Student: The target is a peptidase C39 domain-containing protein from Methylophaga, possibly just one domain of it, and the binder is a nanobody.

Target sequence: MNSQSNYWAIVQEETTGCGIAACANLAQISYAEAKQLANSLGIYAEDKRLWSETAHIRQLLSALNIAASKKQTAFDSWDKLPEKALIALKWREKSGNAFWHWAVFIRQGNDAIVIDSAQRLKSPIRTDFGRMKPKWFIEVE

Starting design: QVQLQESGGGLVQPGGSLRLSCAASGSSLSLYTMGWYRQPPGKQREWVATIAPRGRLAYADSVKGRFAISRDNAKNTVYLQMNDLKPEDTAVYYCNADRGGDESWGQGTQVTVSS

How does the binder sit?

Tutor: The structures are models, and every verdict on binding comes from computation rather than experiment. Numbering runs sequentially along each chain, with no antibody scheme.

The binder's CDR2 lies along a target strand, where Y59 forms backbone hydrogen bonds with the target's Y7 and A9. Nearby, R54 and R56 meet the target around D111. Framework residues W47 and Y37 rest against the target loop carrying S123, and K64 against target W8. From CDR1, T33 hydrogen-bonds to target T127, and from CDR3, E103 forms a salt bridge with target K122. This design is our baseline until a mutant outranks it.

Student: Take R54→Y with L57→H, both in CDR2. R54 rests against target N110 and D111, while L57 grazes the stretch from Q4 to Y7. Is this mutant predicted to bind less well than the baseline?

Tutor: Yes, much weaker binding is predicted, and the mutant has no reliable pose. Losing a positive charge beside acidic D111 may hurt, but the two edits can't be separated.

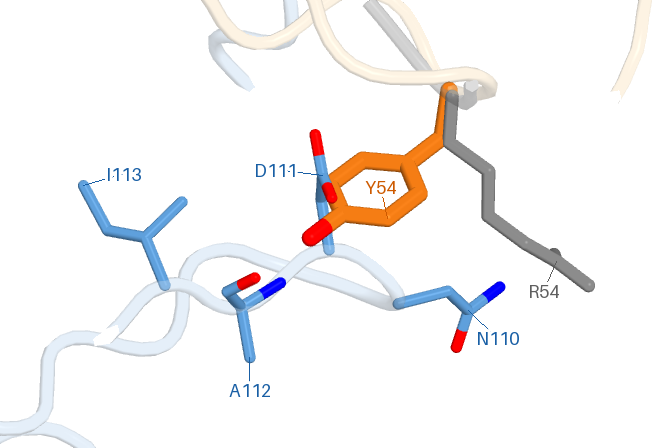
R54→Y laid onto the baseline pose near target N110 and D111, with the old side chain gray, the new one orange and target residues blue. Each close-up shows one of several predicted models, with close polar atoms joined by dashes; the text goes by what most predictions agree on, which may be fewer bonds.

Student: Suppose we introduce R56→K and Y59→F. R56 contacts target I106, D111 and I113 and hydrogen-bonds to Q108. Y59 lies against N6 and W8, besides its backbone bonds. What happens to binding?

Tutor: Predicted binding decreases, and the placement becomes uncertain. Lysine keeps the charge but lacks arginine's broad hydrogen-bonding group, and phenylalanine drops a hydroxyl. Either could matter.

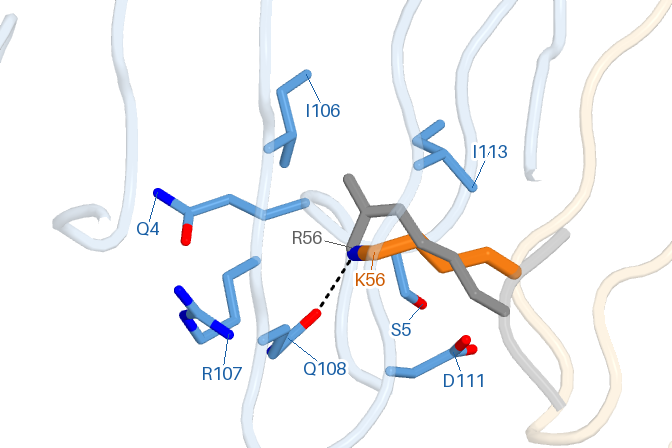
R56→K with target I106, Q108, D111 and I113.

Student: G100 in CDR3 only brushes target R131. How does G100→L look for binding?

Tutor: Poor; modelled binding deteriorates, with no dependable pose. Glycine allows backbone angles that other residues resist, so the loop may need that freedom.

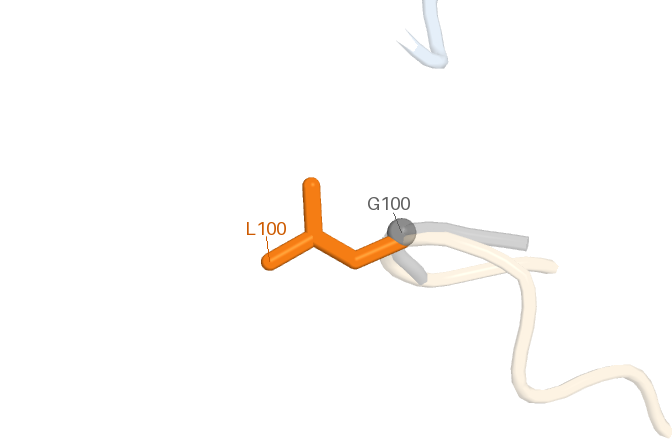
G100→L laid onto the baseline pose, with no target residue close enough to draw.

Student: T33 in CDR1 hydrogen-bonds to target T127. Is T33→Q enhancing, neutral or detrimental for predicted affinity?

Tutor: Detrimental, by prediction, and the binder's position is unresolved. Glutamine can hydrogen-bond too, but its longer side chain may fit badly where threonine sits.

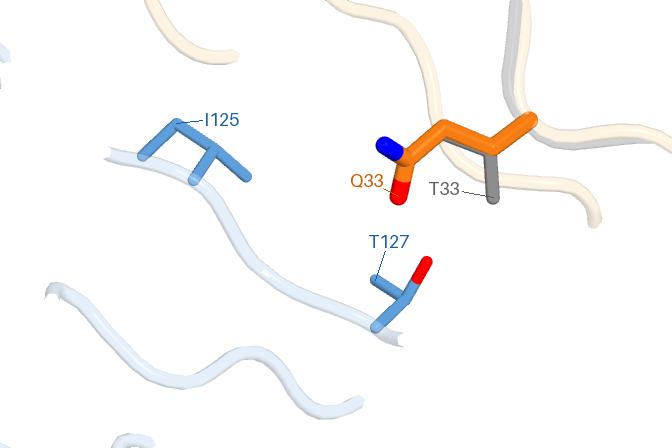
T33→Q laid onto the baseline pose beside target I125 and T127.

Student: L57 lightly touches target Q4, S5, N6 and Y7. Is L57→F expected to make the binder stickier?

Tutor: No, it is predicted to be less sticky, with no trustworthy pose. This mutant and the one carrying histidine here both fare badly, so a ring may be awkward beside the target strand.

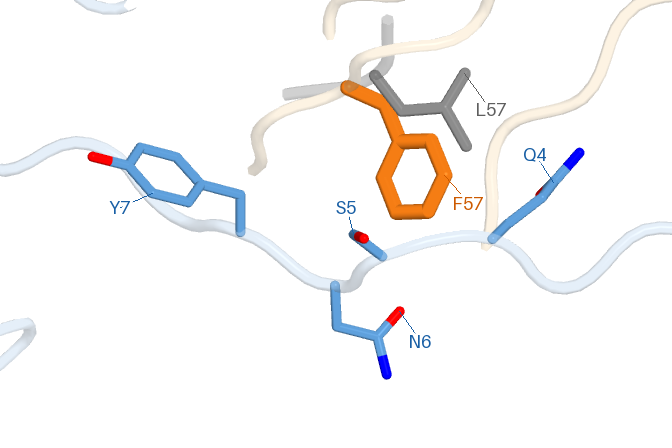
L57→F alongside target Q4, S5, N6 and Y7.

Student: G101 in CDR3 also skims target R131. Would G101→N be expected to bind less well than the baseline?

Tutor: Yes, weaker binding is expected. The model settles on no clear arrangement, and so faint an original contact doesn't explain the loss.

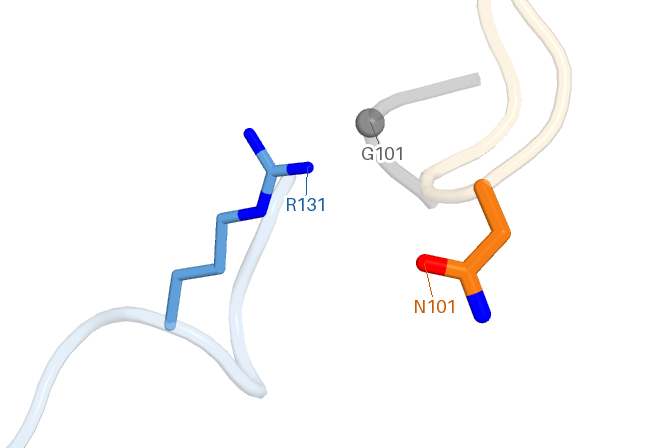
G101→N laid onto the baseline pose near target R131.

Student: Suppose we make G55→L in CDR2, where the glycine just reaches target Q4 and D111. What happens?

Tutor: Computed binding decreases, and the docking is uncertain. This glycine sits at the loop's turn, where a side chain could strain the backbone.

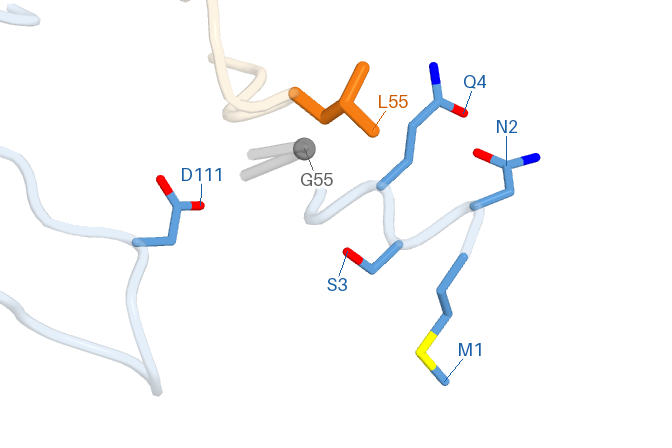
G55→L near target residues M1 to Q4 and D111.

Student: Back at G100, with its faint contact to target R131, how does G100→S look?

Tutor: Poor; predicted binding deteriorates, again without a firm pose. Small, polar serine loses just as greasy leucine does, which suggests that glycine's flexibility is what matters.

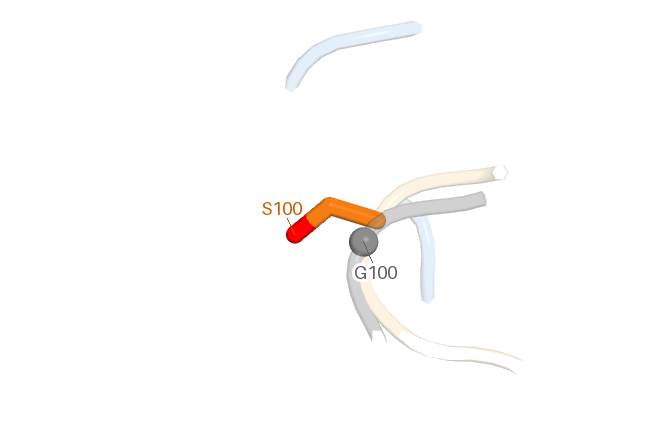
G100→S, with no target residue near enough to draw.

Student: Now G55→H with G101→W. The first glycine grazes target Q4 and D111, the second R131. How would you classify the effect on computed affinity?

Tutor: Strongly detrimental in the prediction, with no credible pose. Bulky rings may distort both loops. Each position has already lost with a different substitution, but the blame here can't be divided.

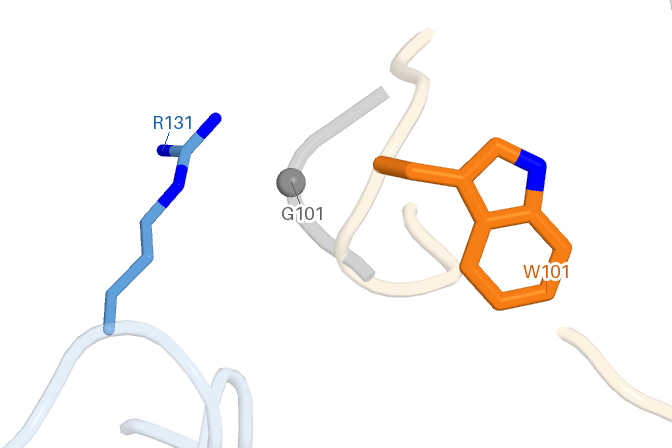
G101→W laid onto the baseline pose next to target R131.

Student: A58 in CDR2 rests on target I125. Is A58→V expected to make the binder stickier?

Tutor: Yes, it is predicted to be stickier. Valine keeps I125 and also reaches the target's Y7, W8 and A9. Its extra methyl groups probably fill a little nonpolar space between the strand and I125. The baseline now carries A58→V.

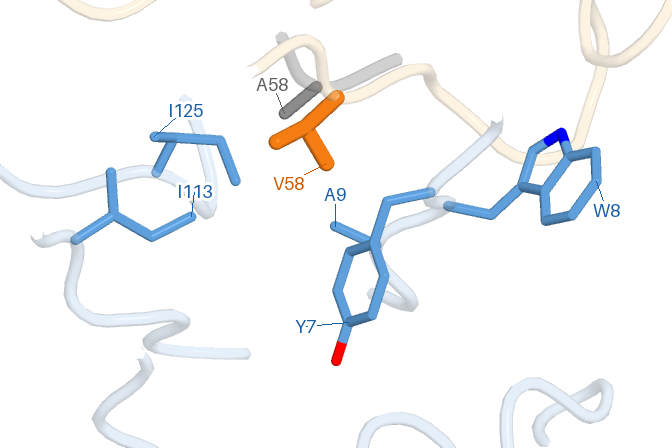
A58→V among target Y7, W8, A9, I113 and I125.

Student: In this baseline, D98 at the base of CDR3 forms a salt bridge with target K122. Is the D98→P mutant predicted to bind less well?

Tutor: Yes, far weaker binding is predicted, and no pose is convincing. Proline removes the charge, restricts the backbone and lacks an amide hydrogen, so the cost could lie in the salt bridge or the loop's shape.

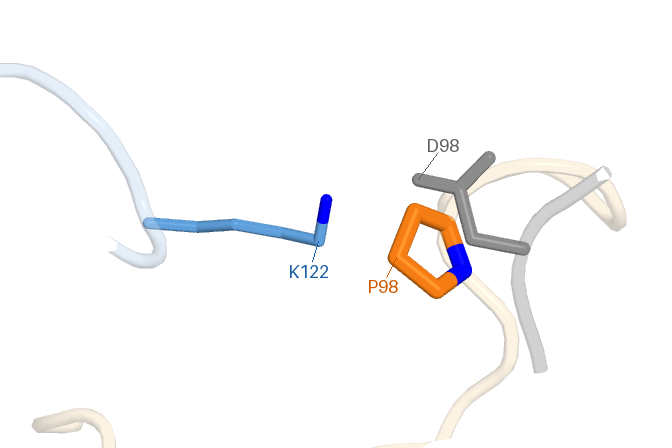
D98→P laid onto the baseline pose near target K122.

Student: Suppose we introduce R56→L. The arginine currently hydrogen-bonds to target Q108, rests on I113, and holds D111 through both a salt bridge and a backbone hydrogen bond. What happens to binding?

Tutor: Predicted binding increases greatly. Leucine nestles against the target's Y7, Q108, D111 and I113, keeping the backbone bond. The binder's R54 and G55 gain backbone hydrogen bonds to D111, and A52 now touches it. The gain comes despite losing arginine's salt bridge, the T33 bond to target T127 and the D98 bridge to target K122.

The likely reason is that Y7 and I113 offer a hydrophobic patch, and a compact side chain there lets the loop settle around D111. R56→L joins the baseline.

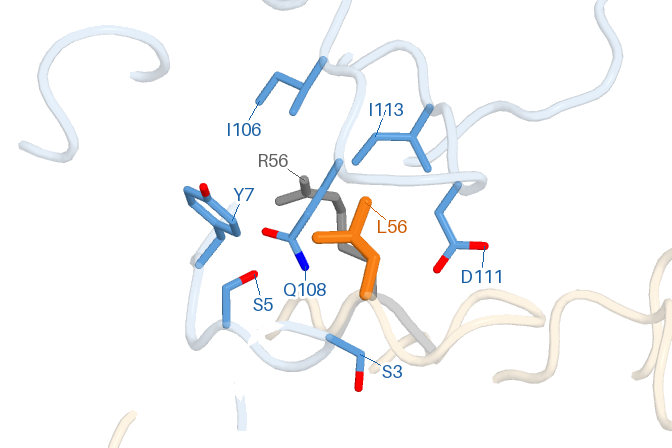
R56→L with target Y7, I106, Q108, D111 and I113.

Student: How does V58→A with Y59→R look? V58 contacts target Y7, W8, A9 and I125, and Y59 pairs its backbone with Y7 and A9.

Tutor: Promising: modelled binding improves. R59 keeps the backbone pairing and adds a hydrogen bond to target N6. The restored alanine touches only Y7 and I125, while the binder's L56 gains target S5, I106 and A112. The new polar bond and closer seating of L56 may both help, but neither edit is tested alone here. Both carry forward, so the baseline is the start plus R56→L and Y59→R.

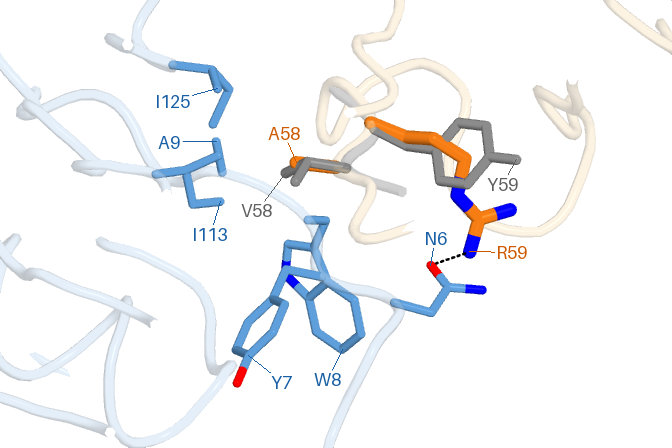
Y59→R and V58→A with target N6, Y7, W8, A9 and I125.

Student: G55 now makes a backbone hydrogen bond to target D111. Is G55→V enhancing, neutral or detrimental?

Tutor: Severely detrimental, as computed. Valine keeps that bond, touches target Q108 and D111, and adds a backbone bond with S5, while L56 loses its contact with S5. The added contacts don't explain the drop. Every replacement tried here accompanies a loss, which points toward a turn that needs glycine.

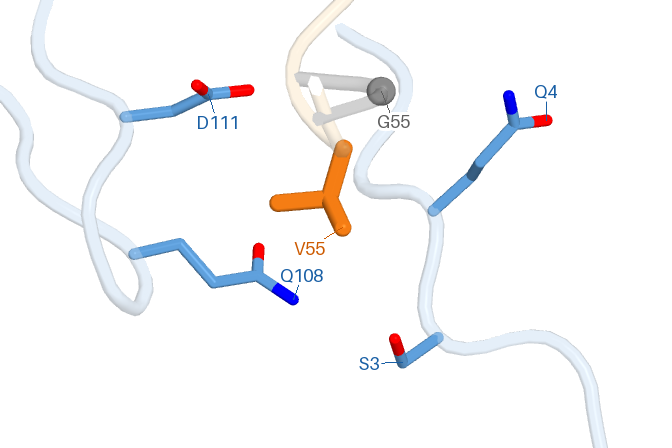
G55→V beside target S3, Q4, Q108 and D111.

Student: L56 sits among target S5, Y7, I106, Q108, D111, A112 and I113, with its backbone bonded to D111. Is L56→M expected to be stickier?

Tutor: No, it is predicted to be less sticky. Methionine keeps the backbone bond but loses S5, Q108 and A112, although the binder's T33 regains its bond to target T127. An unbranched, flexible chain probably fills this site less snugly.

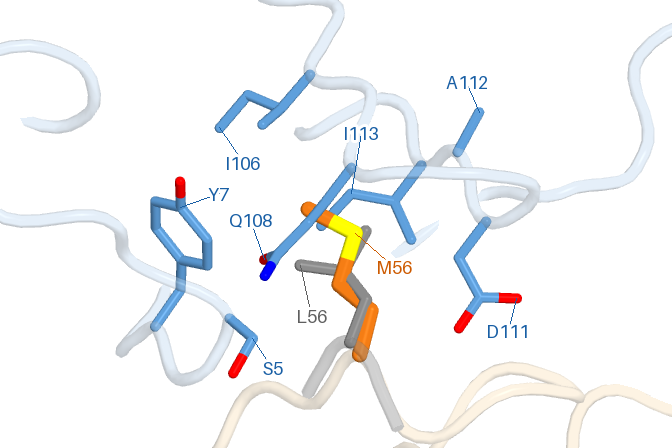
L56→M among target Y7, I106, Q108, D111 and I113.

Student: Starting from that same leucine and its contacts, would L56→K be expected to bind less well?

Tutor: Yes, much weaker binding is expected, and the pose becomes unreliable. Although acidic D111 is close, lysine probably puts a charge where the target's Y7, I106 and I113 prefer a hydrocarbon.

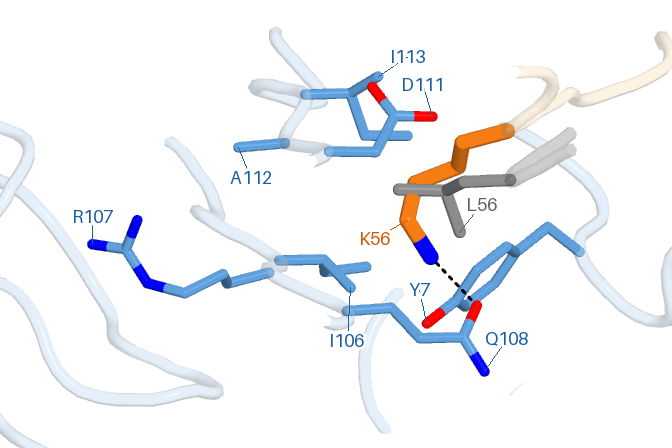
L56→K near target Y7, I106, D111 and I113.

Student: Suppose we combine T33→S and L56→I. In the baseline, T33 only grazes target T127, and L56 occupies the site around Y7 and I113. What happens?

Tutor: Predicted binding decreases sharply. S33 rests against T127, and the binder's E103 against target K122, but isoleucine misses S5 and I106, and the binder's A52 loses D111. Branching closer to the backbone may suit the site less well, though the serine could also contribute.

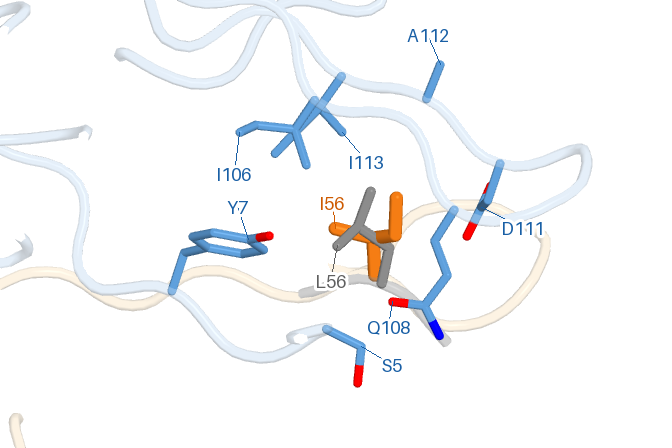
L56→I with target S5, Y7, I106, D111 and I113.

Student: P53 in CDR2 makes only glancing contact with target D111. How does P53→Y look?

Tutor: Very poor; modelled binding deteriorates greatly. Y53 gains a backbone hydrogen bond to D111, T33 bonds to target T127, and the binder's G101 and D102 engage target R131, but L56 loses Q108. Those gains don't account for the result. Proline may be holding CDR2 in a shape that seats the leucine.

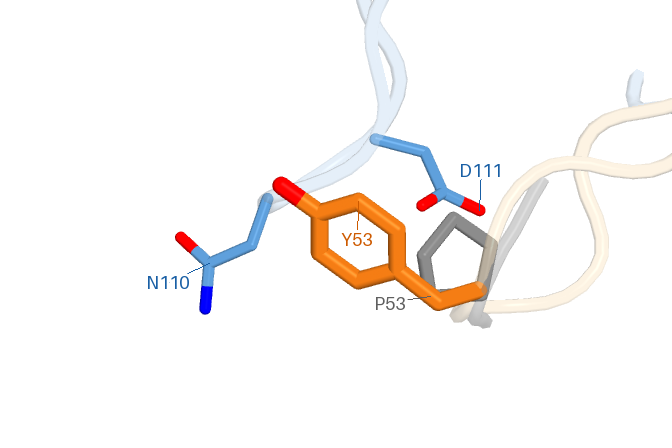
P53→Y beside target N110 and D111.

Student: Which design comes out best overall?

Tutor: The one carrying R56→L and Y59→R. It has a confidently modelled interface and is predicted to bind far better than the start.

Final design: QVQLQESGGGLVQPGGSLRLSCAASGSSLSLYTMGWYRQPPGKQREWVATIAPRGLLARADSVKGRFAISRDNAKNTVYLQMNDLKPEDTAVYYCNADRGGDESWGQGTQVTVSS

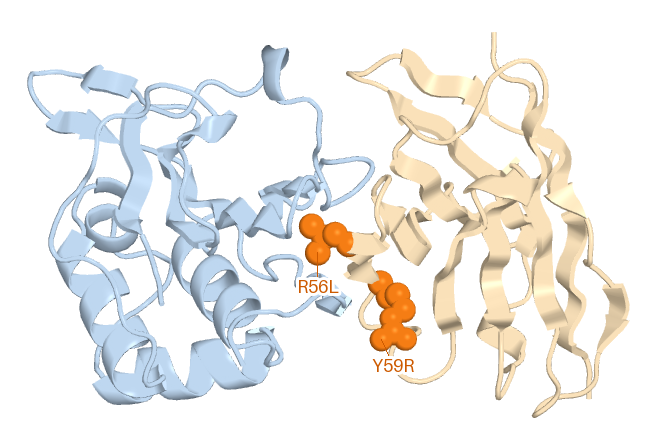
The whole final complex, with the target pale blue, the binder pale orange and the side chains that differ from the start as orange spheres.

Student: So what does this target want from a binder?

Tutor: The predictions favor an interface built on CDR2. The binder's L57 and R59 pair their backbones with the target's S5, Y7 and A9, while the backbone of positions 54 to 56 hydrogen-bonds to target D111. Position 56 does best with leucine, against target Y7, I106 and I113. Position 58 suits a small nonpolar residue facing I125, and arginine at 59 can reach N6, though its benefit is seen only in a paired edit.

Around this core, the binder's Y37, W47 and T50 cover the target loop from K122 to I125, E103 and W105 meet K122, and D61 and K64 flank target W8. These contacts are modelled but untested by edits.

The predictions favor keeping P53, D98 and the glycines at 55, 100 and 101. They discourage charged or unbranched side chains at 56, rings at 57 and glutamine at 33. Extra contacts elsewhere appear to be a poor trade if they disturb the CDR2 turn or unseat its leucine.